How do you cover exposed leucines and a tryptophan when acidic residues border them on one side and basic residues on the other? That was the problem posed by this largely helical site on a DUF2507 domain-containing protein from Bacillaceae. All structures and binding effects here came from computation, not measurement.

Target sequence: MSDLTSLEEKTQVESDPLTVPAYGYELIREILIPELLGRDTPDLLYWAGKRIARLFPLNAVEEAYAFFQKVGWGNLEVVKQTKNEIIYQLSSELIEKRLKEKGKCTFQLEAGYLAQQYEQTKKVIAEAFEDPKRKEKKVTITVRWDSKDPIEE

Starting 65-residue minibinder: MSEREAVLAILRALQALARLIDDGLEWDLEHRPGISGAERRERQRLLRHIQEVMRELARMIREVS

The binder's first helix laid Ile21 against target Leu37, Leu44 and Ala48, and Leu25 against target Trp47. Its second helix covered target Leu36 with Val53 and Leu57, and met target Asp40 with Arg45 and His49. Mutations always refer to the binder.

Predicted affinity after mutating leucine 14 to alanine and leucine 20 to tyrosine decreased relative to the starting design. These first-helix leucines had rested against target Leu36 and Arg51, respectively, and the variant could not be placed reliably. Lost hydrophobic cover or the bulkier ring could have been responsible.

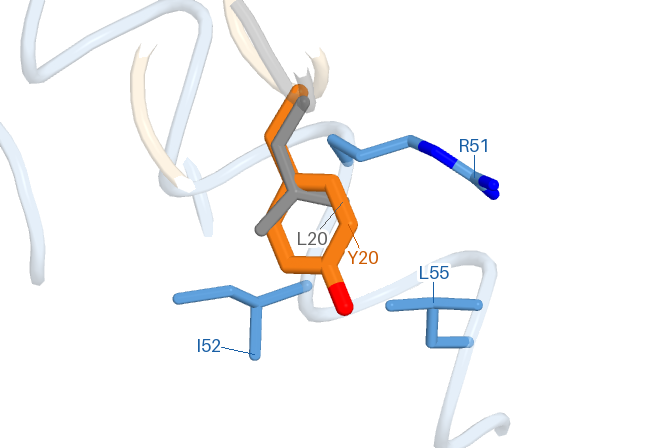
Leucine 20 to tyrosine, with the old side chain in gray, the new one in orange, and target Arg51, Ile52 and Leu55 in blue. Here and below, any dashes link polar atoms that lie close in one sampled model; the text counts only contacts that most of the models share.

Against the target, the variant with serine 2 to threonine, glycine 24 to glutamate and aspartate 28 to serine was predicted to perform far better, and became the running best. Gly24 had only grazed target Trp47, whereas Glu24 reached from the first helix along target Trp47, Lys50, Arg51 and Arg54, forming a salt bridge with Arg54. Ser28 kept its contact with target Trp47, and position 2 had no lasting partner. An acid filling a basic patch seemed the likeliest explanation, though it was not tested alone.

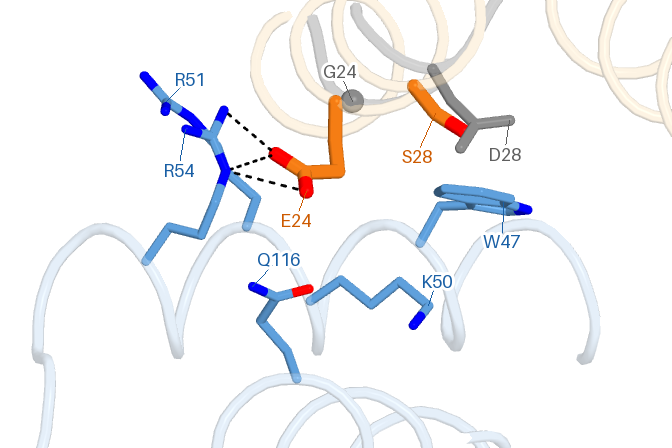
Glycine 24 to glutamate and aspartate 28 to serine, with target Trp47, Lys50, Arg51 and Arg54.

Here was the call for leucine 20 to glutamate, tryptophan 27 to aspartate and valine 53 to phenylalanine: predicted binding was sharply down. Glu20 and Asp27 gained salt bridges to target Arg51 and Arg54, and Phe53 touched target Leu36 and Leu37. However, binder Leu14 and Leu17 lost target Leu36 and Ile33, perhaps because the large ring wedged that end away.

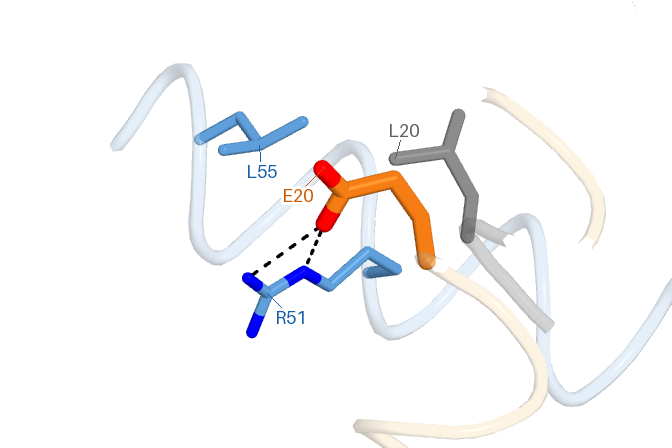
Leucine 20 to glutamate, beside target Arg51 and Leu55.

Isoleucine 21 to methionine with arginine 45 to tyrosine was expected to impair binding severely. Ile21 had nestled against target Leu44 and Ala48, while Arg45 had paired with target Asp40, a salt bridge tyrosine cannot make. No dependable complex emerged to show which mattered more.

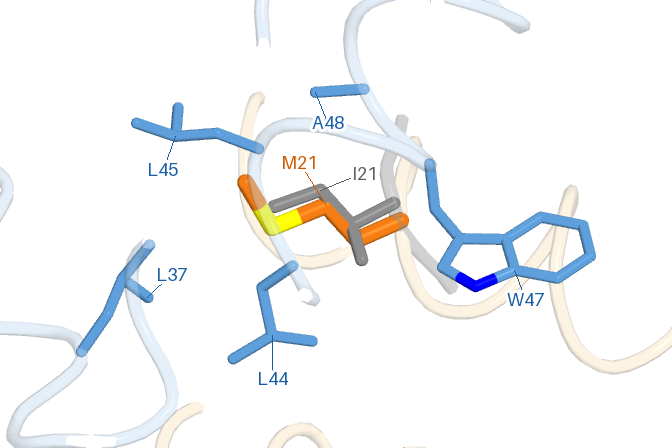
Isoleucine 21 to methionine, among target Leu37, Leu44, Trp47 and Ala48.

Computed affinity following glutamate 39 to glutamine and glutamate 42 to glutamine fell far below the running best. These second-helix acids had sat near like charges, target Glu127 and Asp43, respectively. Both mutations removed that apparent repulsion, and Gln42 even hydrogen-bonded to target Asp43, so the contacts did not explain the loss.

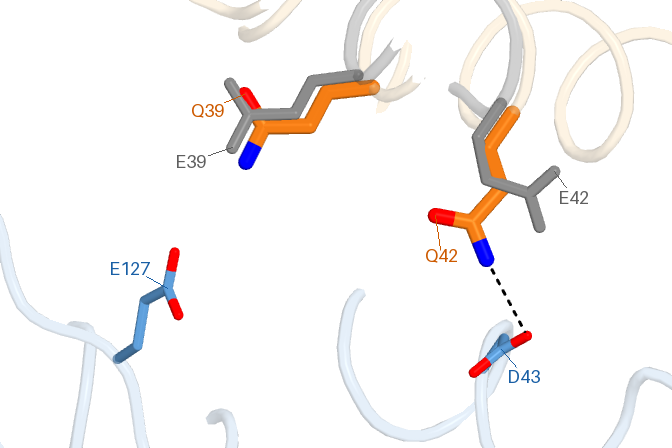
Glutamates 39 and 42 to glutamine, with target Glu127 and Asp43.

The variant with glutamate 24 to aspartate and glutamate 39 to lysine performed far worse in the modelling, and its placement was uncertain. Lysine should have complemented target Glu127, but aspartate, a methylene shorter than glutamate, may have fitted poorly between target Trp47 and Arg54.

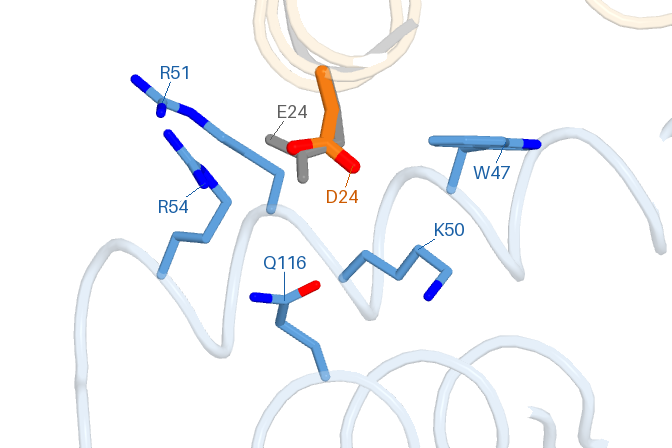
Glutamate 24 to aspartate, near target Trp47, Lys50, Arg51 and Arg54.

For isoleucine 21 to leucine and arginine 43 to alanine, the call was a steep drop in predicted binding. No trustworthy arrangement was found. Alanine removed the long second-helix side chain that had lain against target Trp47, while leucine shifted the branching presented to target Leu44 and Ala48.

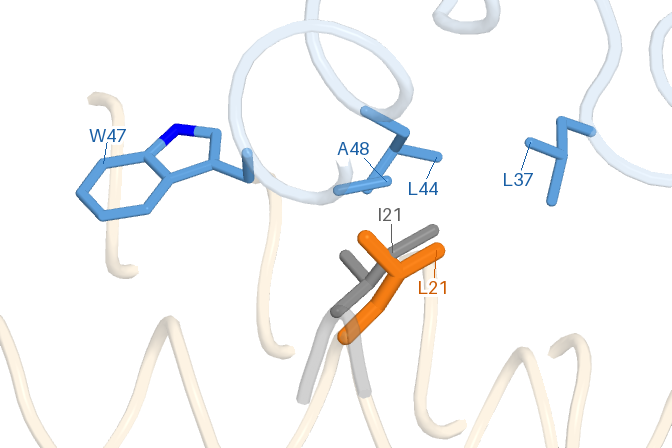
Isoleucine 21 to leucine, among target Leu37, Leu44, Trp47 and Ala48.

Isoleucine 21 to valine with leucine 46 to phenylalanine was predicted to weaken binding greatly. Val21 still touched target Leu44 and Ala48, and Phe46 kept the second helix against target Asp40, Asp43 and Leu44. Binder Ile50 lost target Leu44, however, suggesting that the resized side chains disturbed the fit nearby.

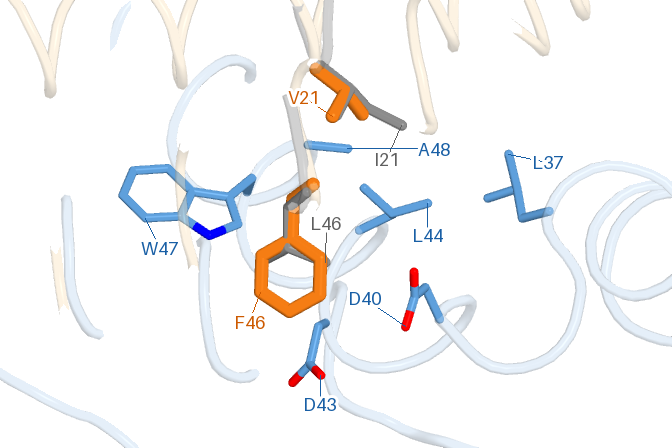
Leucine 46 to phenylalanine and isoleucine 21 to valine, with target Asp40, Asp43, Leu44 and Ala48.

Modelled affinity after arginine 19 to phenylalanine and glutamate 24 to serine decreased against the running best. Position 19 had no stable partner either way. Ser24 touched target Trp47 and hydrogen-bonded to its backbone, which apparently did not repay losing target Lys50, Arg51 and Arg54.

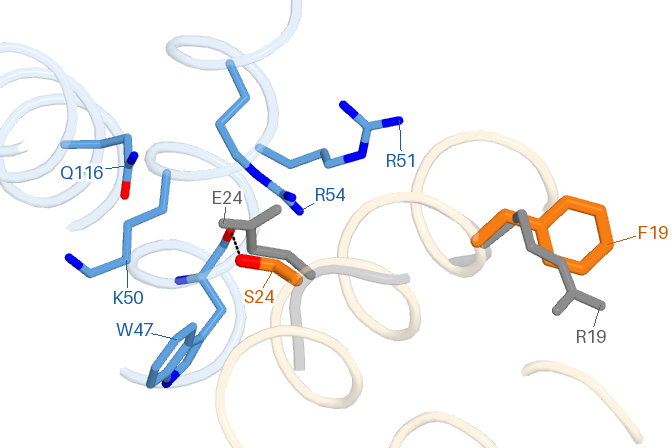
Glutamate 24 to serine and arginine 19 to phenylalanine, with target Trp47, Lys50, Arg51 and Arg54.

Against the target, the variant with arginine 43 to alanine, arginine 45 to alanine and valine 53 to threonine was predicted to fare far worse. Its bound position was unresolved. It removed side chains serving target Trp47 and Asp40 and introduced a hydroxyl where valine had met target Leu36, each a plausible cost.

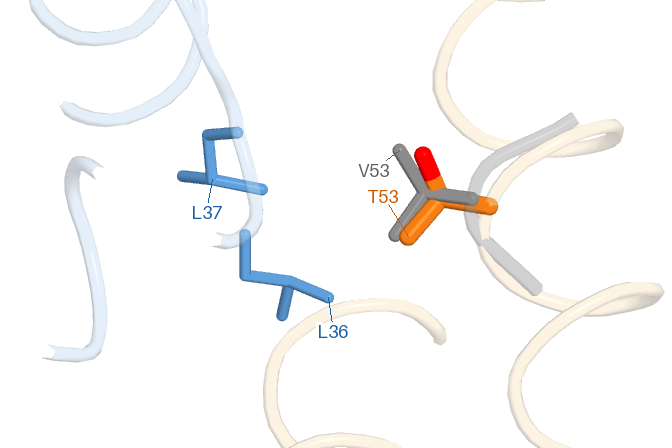
Valine 53 to threonine, beside target Leu36 and Leu37.

The call for leucine 25 to glutamine and leucine 57 to proline was that computed binding dropped heavily. The leucines had covered target Trp47 and Leu36, and no convincing complex remained. Glutamine is polar and proline tends to break helices, so either could have hurt.

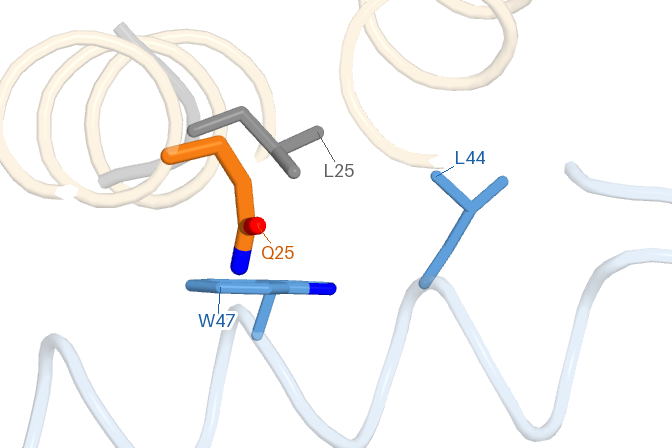
Leucine 25 to glutamine, overlaid on the earlier design's pose, with target Leu44 and Trp47.

Leucine 14 to lysine, arginine 32 to lysine and glutamate 42 to glutamine were together expected to impair binding badly. The variant had no reliable placement. Lys14 brought charge where leucine had met target Leu36, and the loop lost Arg32, which had formed a salt bridge with target Glu119. Neutralizing the acid near target Asp43 did not rescue the combination.

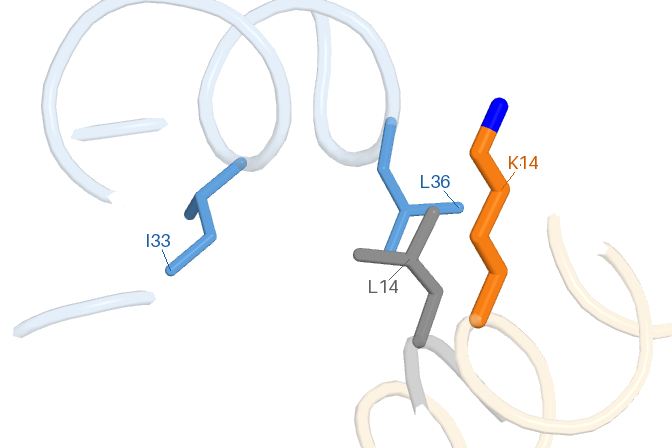
Leucine 14 to lysine, near target Ile33 and Leu36.

Predicted affinity following glutamate 24 to glutamine and valine 53 to isoleucine decreased greatly. Gln24 kept similar packing but traded the salt bridge with target Arg54 for a hydrogen bond, hinting that charge mattered. Ile53 touched target Leu36 and Leu37, while binder His49 lost its hydrogen bond to the latter's backbone, another possible cost.

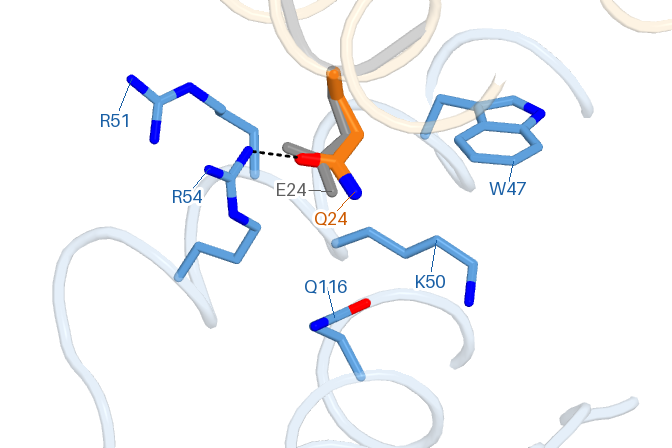
Glutamate 24 to glutamine, near target Trp47, Lys50, Arg51 and Arg54.

The variant with arginine 12 to tyrosine and histidine 31 to asparagine was predicted to perform better, and became the running best. Neither first-helix position engaged the target consistently before or after, so the contacts offered no explanation.

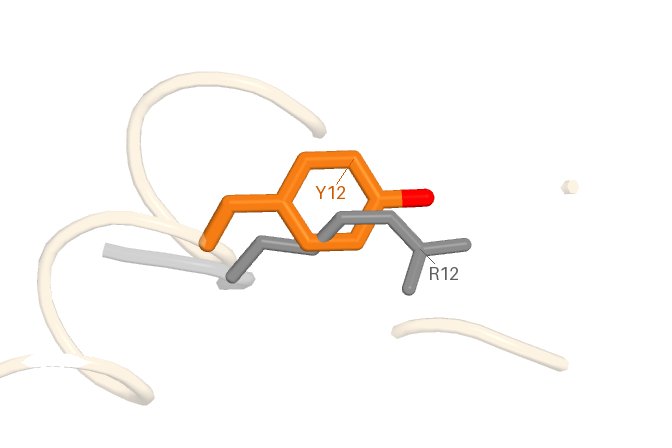
Arginine 12 to tyrosine, with no target residue close enough to draw.

Here was the call for arginine 43 to tryptophan and leucine 57 to arginine: modelled binding was far down. The positions still touched target Trp47 and Leu36, respectively, but binder Val53 lost target Leu37 and binder Arg32 approached the like-charged target Lys50. Arginine may have been a poor cover for the leucine patch.

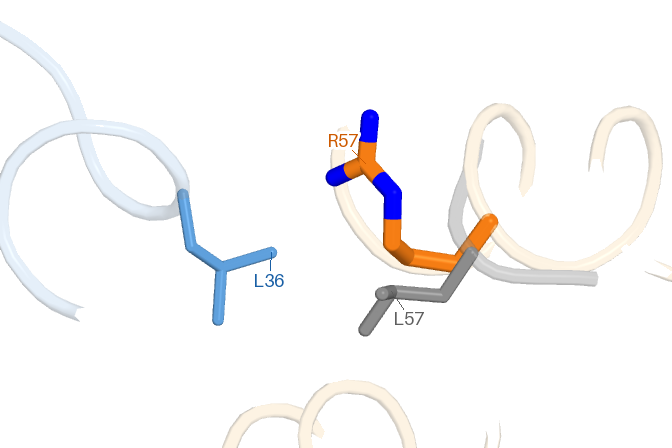
Leucine 57 to arginine, beside target Leu36.

Leucine 25 to methionine with isoleucine 50 to leucine was predicted to harm binding greatly. Met25 retained target Trp47, but second-helix position 50 lost target Leu44, as did binder Leu46 and His49. Hydrophobicity without the matching shape was apparently insufficient.

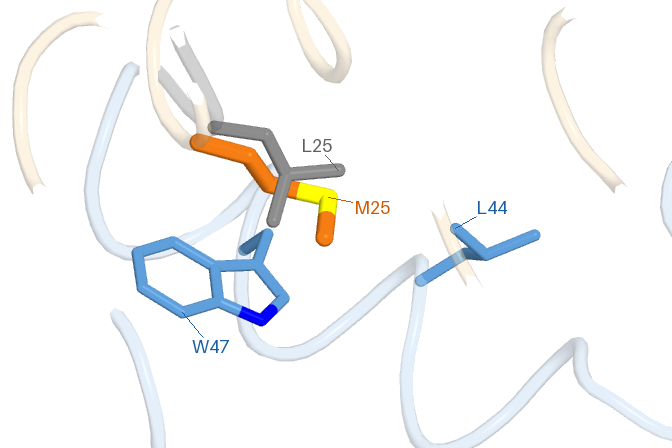
Leucine 25 to methionine, with target Leu44 and Trp47.

Computed affinity after glutamate 24 to aspartate and arginine 43 to tyrosine fell steeply from the running best. Both original side chains had leaned on target Trp47, and the variant found no clear seat. The shorter acid was again a suspect, though the tyrosine could also have contributed.

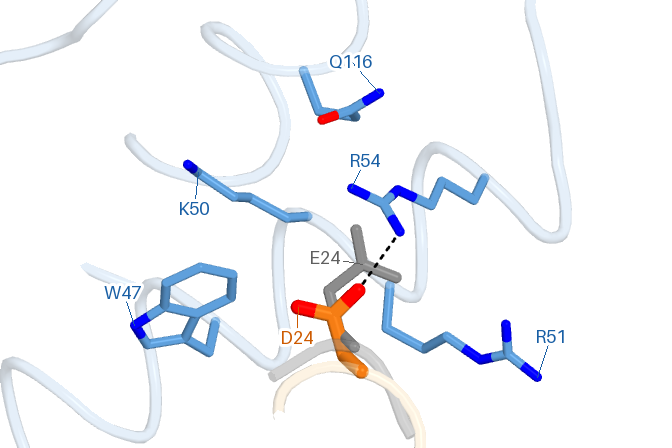
Glutamate 24 to aspartate, with target Trp47, Lys50, Arg51 and Arg54.

Against the target, the variant with glutamate 24 to glycine and glutamate 39 to lysine was predicted to perform far worse. Lys39 turned a like-charge encounter with target Glu127 into a salt bridge, but Gly24 merely brushed target Trp47. The new ion pair seemingly could not replace Glu24's packing and its bridge to target Arg54.

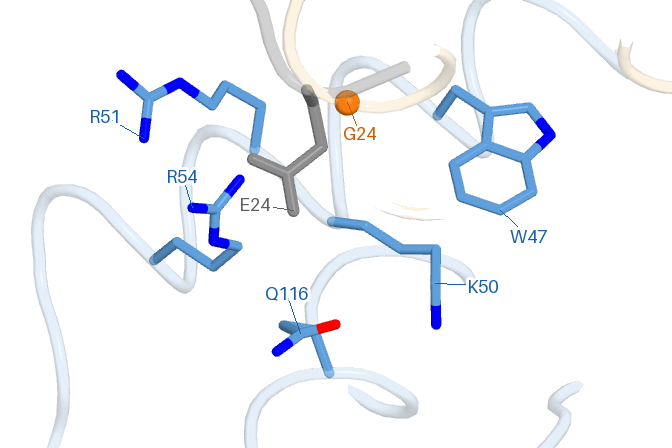
Glutamate 24 to glycine, near target Trp47, Lys50, Arg51 and Arg54.

The overall best design carried serine 2 to threonine, arginine 12 to tyrosine, glycine 24 to glutamate, aspartate 28 to serine and histidine 31 to asparagine. It was predicted to bind far better than the start, with a confidently modelled interface.

Its sequence: MTEREAVLAILYALQALARLIDDELEWSLENRPGISGAERRERQRLLRHIQEVMRELARMIREVS

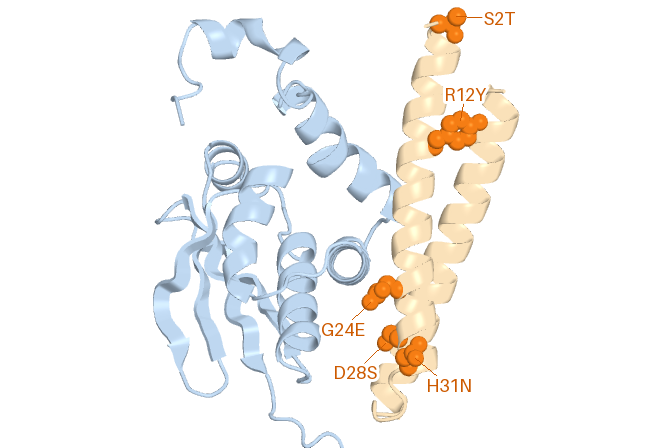
The final complex, with the target pale blue, the binder pale orange and side chains that differ from the start as orange spheres.

For this target, the predictions favored glutamate at binder position 24, with the length to lie along target Trp47 and the charge to pair with target Arg54. They also favored closely fitted aliphatic side chains on the binder: Leu14, Leu17, Val53 and Leu57 over the patch around target Leu36, Ile21, Leu46 and Ile50 around target Leu44, and Leu25 on target Trp47. At the rim, binder Arg43 flanked that tryptophan, Arg45 and His49 held target Asp40, and binder Arg32 paired with target Glu119.

Because mutations always came in groups, these individual preferences remained inferences. The predictions disfavored variants that shortened or neutralized Glu24, put polar or charged groups on the hydrophobic patch, or reshaped the aliphatic core, even conservatively. New salt bridges did not pay off where existing packing was lost.